# Fitting a nanobody to a PASTA domain

How can a binder cover greasy side chains while satisfying the polar groups beside them? This site on a Streptomyces PASTA domain-containing protein poses that problem: a helix bearing both hydrophobic and charged residues lies next to a strand with backbone groups available for hydrogen bonding.

Target sequence: MLNGSKFKISFAGLDLDFAQRLLLKSRLELGTVSKEDCGKDGKPGSVIAVDPHSPKTVSIGDTINLTLCAG

Starting nanobody: QVQLQESGGGSVQPGGSLTLSCAASGYTDSIFTMGWFRQAPGKENEGVAAILSILDHATYADSVKGRFTISRDNAKDTVYLRMNSLKPEDTAIYYCASSSVIGPGFKDFDYWGQGTQVTVSS

The predicted pose of the binder on its target:
């Protein structure tokens, strides 16, 4: 349960749909979504980078930018 | 301070079932994930199952998928690990743990119980 203070959150490895649900439940805003090459061993569509860096202390209303594995 | 108390461990035959319980108490408002880890003699600690409360999302180790189920009661302070089709390799000390980081999986667990022994012997 979120109480309006700062909290830590991790999106690493999630697909975009899961990450969006987590953002909603955590009362955070989705910022930019970009894609980067993640090599043949990466899982396409998974979160490989987060801004601010994960796990990061954030506050309700903060904007989180996601970088997804392109493939 | 968060305190975690496991119960339900014991000895069973291969193919048997056990259910572990973990009750959290103390300063529980910051618990977002609870889970189970295990350590067999001579092996490293490994994550078994974890549940992220705000999404009711469960994560399992591949070795237990389809056999183990993590659940929580309507209150967020107790979790259960139902273990079916138990094998000798499931023999270990099982630890309840909790995390103050919102996220799925087995990372960033802050508080740990004392452990409960599960023994599966033929």
């Amino acid at each position: 349960m979120l109480n309006g203070s700062k909290f830590k959150i991790s999106f690493a490895g999630l697909d975009l749909d899961f990450a969006q649900r987590l953002l909603l439940k955590s009362r955070l805003e989705l910022g930019t979504v970009s894609k980067e090459d993640c090599g043949k061993d990466g899982k396409p569509g998974s979160v490989i980078a987060v801004d601010p860096h994960s796990p990061k202390t954030v506050s309700i209303g903060d904007t989180i930018n996601l970088t997804l594995c392109a493939g | 301070q968060v305190q975690l108390q496991e119960s339900g461990g014991g000895s069973v035959q291969p193919g048997g079932s056990l259910t572990l319980s973990c009750a959290a108490s103390g300063y529980t408002d910051s618990i977002f994930t609870m889970g189970w880890f295990r350590q067999a003699p001579g092996k490293e600690n490994e994550g078994v199952a974890a549940i992220l409360s705000i999404l009711d999302h469960a994560t399992y180790a591949d070795s237990v998928k389809g056999r183990f189920t993590i659940s929580r009661d309507n209150a967020k302070d107790t979790v259960y690990l139902r273990m079916n089709s138990l094998k000798p390799e499931d023999t270990a000390i099982y630890y309840c743990a909790s995390s103050s980081v919102i996220g799925p999986g087995f990372k960033d667990f802050d508080y740990w119980g004392q452990g409960t022994q599960v023994t599966v012997s033929s």

Every structure and effect on binding here comes from computation, not experiment. Numbering runs sequentially along each chain, without an antibody scheme. Each trial makes replacements in the parent sequence, the best nanobody so far. Residues belong to the nanobody, whose binding loops are CDR1, CDR2 and CDR3, unless assigned to the target.

## The strand and the helix

Q: Ile102 in CDR3 touches target Phe7, Ile9 and Leu22, and forms backbone hydrogen bonds with target Lys8 and Ser10. Would you keep I102S or drop it?

A: Drop it; predicted binding suffers. No reliable pose emerges, but serine is probably too small and polar for this hydrophobic patch.

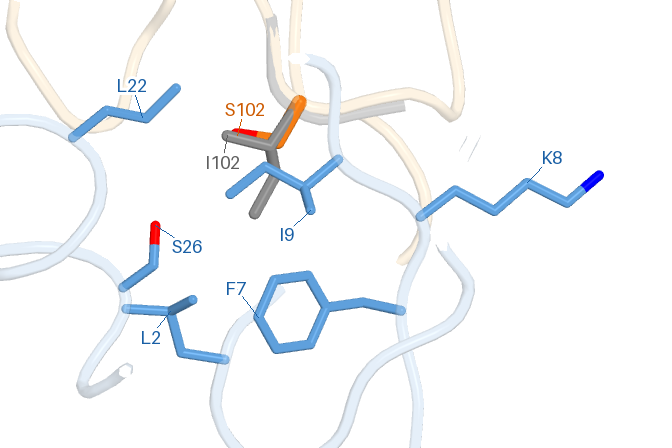
I102S near target Phe7, Ile9 and Leu22, with the old side chain gray, the new one orange and target residues blue. Dashes in these pictures mark polar contacts in a single prediction; the description keeps to bonds found in a majority of the models.

Q: Leu55 in CDR2 rests against target Phe18, Leu22 and Lys25, while Gly103 grazes target Ser10. Does L55N with G103A make a poorer binder?

A: No, it is predicted to be about equivalent, so the parent sequence stays. Asn55 retains only target Lys25, while Ala103 meets target Ser10, and Phe32 and Pro104 add contacts. Gains may offset losses.

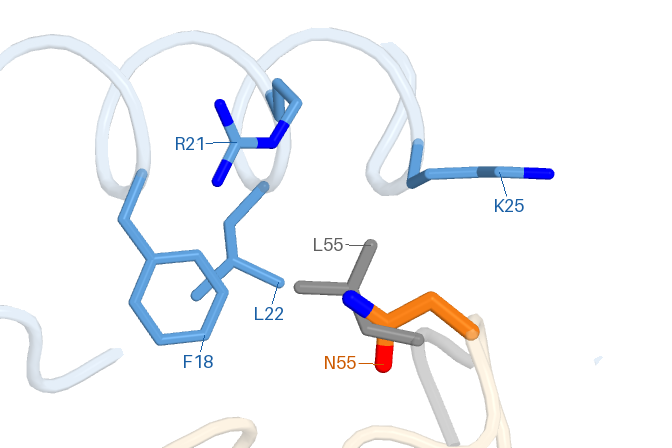
L55N beside target Phe18, Leu22 and Lys25.

Q: Asp29 in CDR1 brushes target Met1, and Ile54 in CDR2 touches target Leu22 and Lys25. Does D29G with I54L hold the target more firmly?

A: No, about as firmly in the model, and neither is kept. Gly29 has no lasting contact, Leu54 retains target Leu22, and Ser30 hydrogen-bonds to target Met1's backbone. Leucine plausibly resembles isoleucine closely enough.

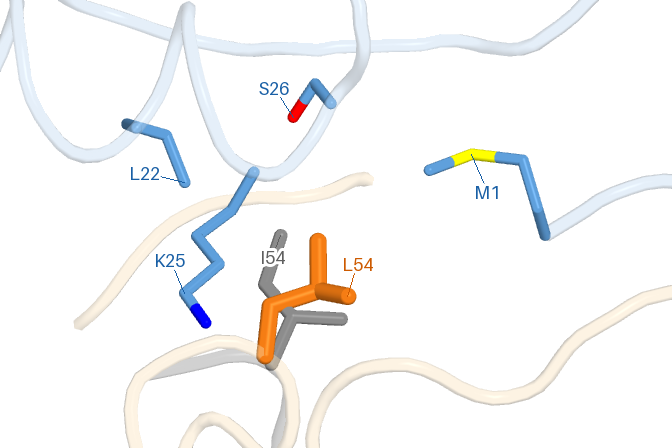
I54L beside target Leu22 and Lys25.

Q: Leu55 lies on the target's helix, and Asp108 in CDR3 just reaches target Pro55. Would L55I with D108E hurt the grip?

A: No, predicted binding improves, and both enter the parent sequence. Ile55 keeps the same helix partners, while Glu108 hydrogen-bonds to target Ser10 and Ser54. Glutamate's extra reach may help, though neither replacement is tested alone.

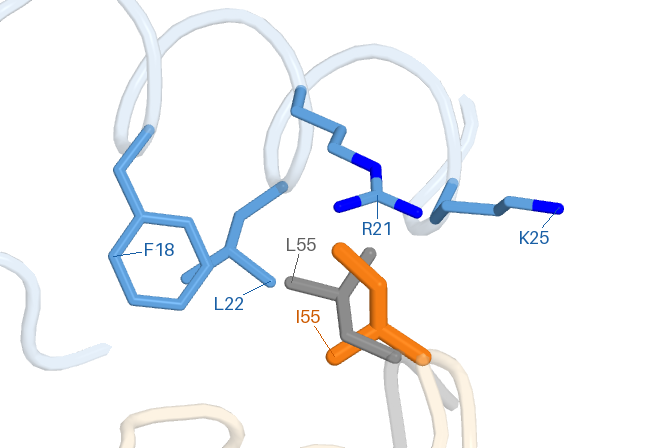
L55I beside target Phe18, Leu22 and Lys25.

Q: Ser30 has no persistent contact, while Ile102 touches target Phe7 and pairs with the strand. Would S30D with I102Y raise or lower binding?

A: Lower it sharply, by prediction. Asp30 stays unengaged, whereas Tyr102 keeps the pairing, reaches more residues and hydrogen-bonds to target Met1's backbone. These contacts don't explain the loss; crowding by the ring or the added charge might.

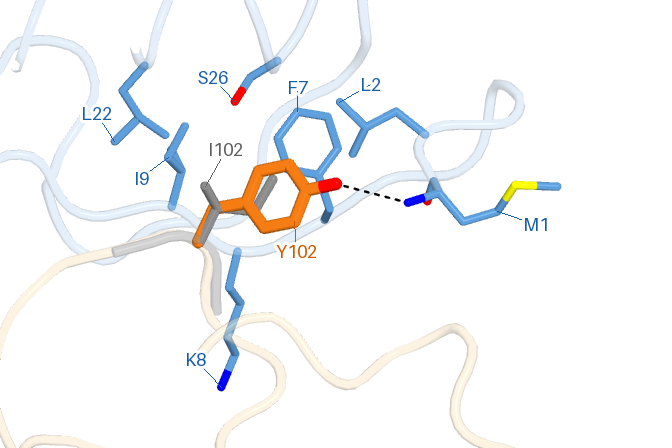
I102Y among target Met1, Leu2, Phe7, Ile9 and Leu22.

Q: Ile54 leans on target Lys25, and Ile55 on target Phe18, Leu22 and Lys25. Would you keep or drop I54Y with I55D?

A: Drop it; computed binding suffers badly, and no dependable pose remains. Bulk at 54, a charge against hydrophobic residues at 55, or both could be responsible.

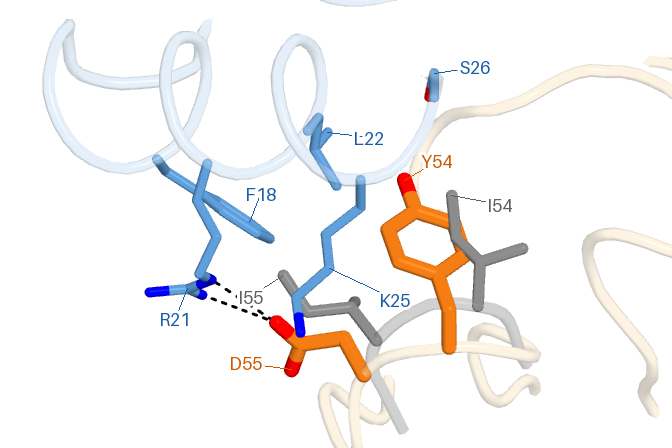
I54Y and I55D near target Phe18, Leu22 and Lys25.

## The strand's end and the interface rim

Q: Lys107 in CDR3 skims target Ser10 and Ala12. Is K107G a poorer binder than the parent sequence?

A: Yes, it is predicted to be poorer. Gly107 makes no stable contact, suggesting that a long side chain is useful here.

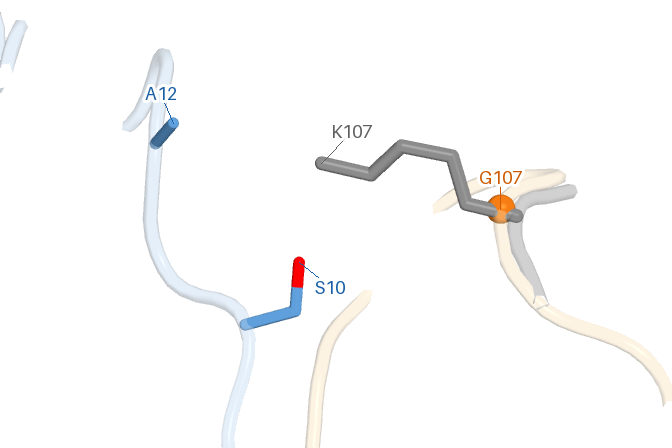
K107G near target Ser10 and Ala12.

Q: Gly103 and Lys107 both graze target Ser10, the lysine also reaching target Ala12. Does G103T with K107R leave the target bound more firmly?

A: Yes, more firmly in the model, and both carry forward. Thr103 nestles against target Ser10 and hydrogen-bonds to its backbone, while Arg107 bonds to target Ala12's backbone. Together they may outweigh Glu108's lost bond to target Ser54.

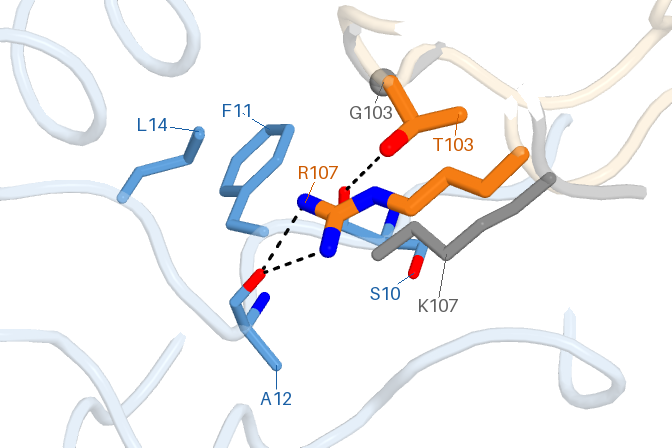
G103T and K107R beside target Ser10 and Ala12.

Q: Ala58 in CDR2 has no consistent target partner. Would A58T weaken the grip?

A: No, predicted binding holds about steady, and the parent sequence stays. Thr58 is also unengaged, which may explain the tolerance, although Leu52 loses contact with target Leu22.

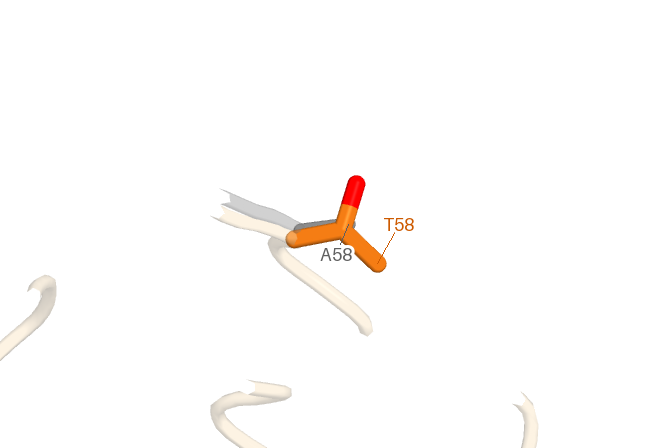
A58T, with no target residue close enough to draw.

## Contacts flanking the hydrophobic patch

Q: Ile54 still rests on target Lys25. Would I54W be expected to raise or lower binding?

A: Lower it greatly, by prediction. The model cannot place the binder reliably; tryptophan's double ring is probably too large for this spot.

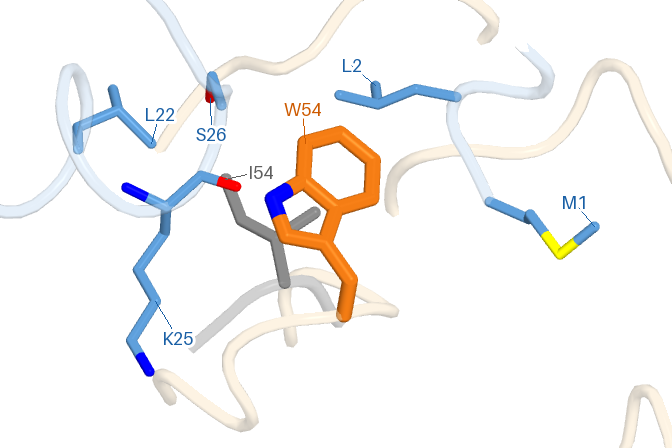
I54W near target Leu22, Lys25 and Ser26.

Q: Glu108 now only brushes target Ser10 and Ser54. Is E108Y a gain, a loss or neutral?

A: A predicted loss. Tyr108 lies against target Ser10 and hydrogen-bonds to it, so the contacts don't account for the result. Glutamate's charge or flexibility may matter.

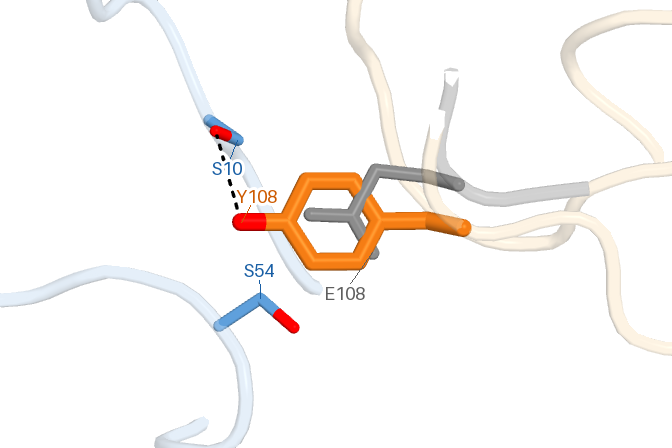
E108Y beside target Ser10 and Ser54.

Q: I54S puts a small polar residue where isoleucine meets target Lys25. Keep it or drop it?

A: Drop it; modelled binding suffers. Ser54 scarcely reaches target Leu22 and Lys25. Alongside the other replacements here, this suggests a preference for a medium-sized aliphatic side chain.

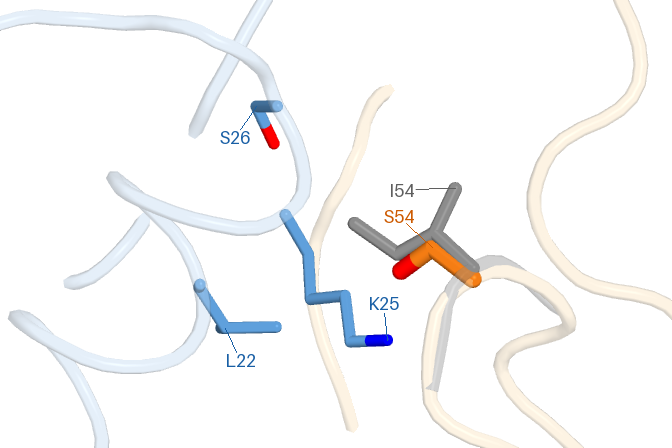
I54S near target Leu22, Lys25 and Ser26.

## CDR1 and the middle of CDR3

Q: Phe32 in CDR1 sits against target Phe7. Does F32L make a poorer binder?

A: Yes, far poorer in the prediction. Leu32 only grazes target Met1, Leu2 and Phe7, and renewed hydrogen bonds from Glu108 don't compensate. The aromatic ring likely covers surface that leucine cannot.

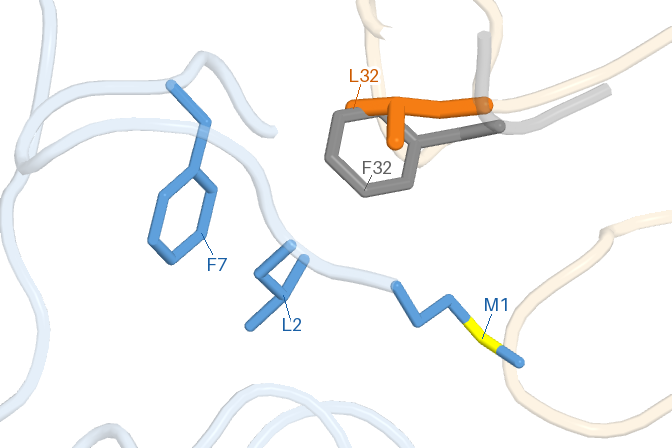
F32L beside target Met1, Leu2 and Phe7.

Q: Ser100 lightly touches target Lys8, while Pro104 fits against target Leu14 and Phe18. Does S100I with P104G hold the target more firmly?

A: No, much less firmly in the model. Ile100 finds no steady partner, and Gly104 makes only glancing contacts. Losing proline's hydrophobic ring and rigidity is a plausible cause, but S100I may contribute.

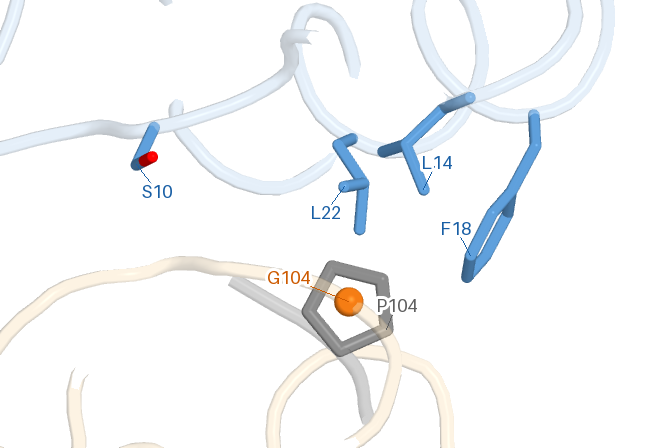
P104G near target Ser10, Leu14 and Phe18.

Q: Val101 contacts target Lys8, Ile9, Ser10 and Ser54. Would V101M hurt the grip?

A: Yes, predicted binding weakens greatly. Met101 touches the same residues, leaving the loss unexplained by contacts. Valine's compact, beta-branched shape may better support the neighboring strand pairing.

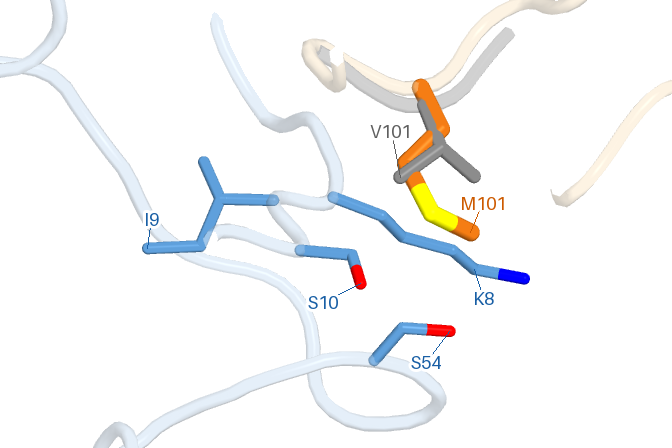
V101M beside target Lys8, Ile9, Ser10 and Ser54.

Q: Thr33 in CDR1 makes no sustained target contact. Would T33G raise or lower binding?

A: Raise it, by prediction, so it joins the parent sequence. Gly33 has no lasting contact either, so the effect is presumably indirect, perhaps giving nearby loops room to settle.

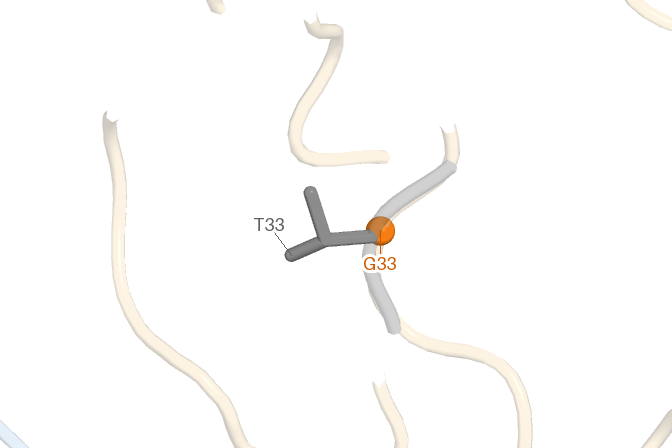
T33G, with no target residue close enough to draw.

## What this target wants from a binder

The best design carries T33G, L55I, G103T, K107R and D108E. It is predicted to bind far better than the start, with a confidently modelled interface.

Final sequence: QVQLQESGGGSVQPGGSLTLSCAASGYTDSIFGMGWFRQAPGKENEGVAAILSIIDHATYADSVKGRFTISRDNAKDTVYLRMNSLKPEDTAIYYCASSSVITPGFREFDYWGQGTQVTVSS

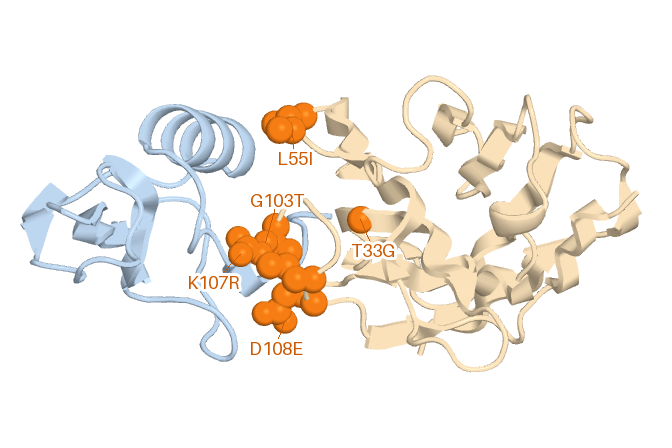
The final complex, with the target pale blue, the binder pale orange and side chains that differ from the start as orange spheres.

Along the target's strand, the predictions favor compact, branched Val101 and Ile102, the latter pairing its backbone with target Lys8 and Ser10. Thr103 and Arg107, favored as a pair, add hydrogen bonds to the backbone of target Ser10 and Ala12. Aromatic Phe32 covers target Met1, Leu2 and Phe7.

Leu52, Ile54, Ile55, His57 and Pro104 cover the target's helix, with a medium aliphatic side chain preferred at 54. Ile55 is favored together with Glu108, and glycine suits position 33.

The predictions argue against serine or tryptophan at 54, serine at 102, leucine at 32, methionine at 101, glycine at 107 and tyrosine at 108. Tyrosine at 54 or 102, aspartate at 55 and glycine at 104 also look risky, though each is tried only alongside another replacement. Overall, the models favor snug hydrophobic fit and bonds to the target's backbone over simply touching more residues.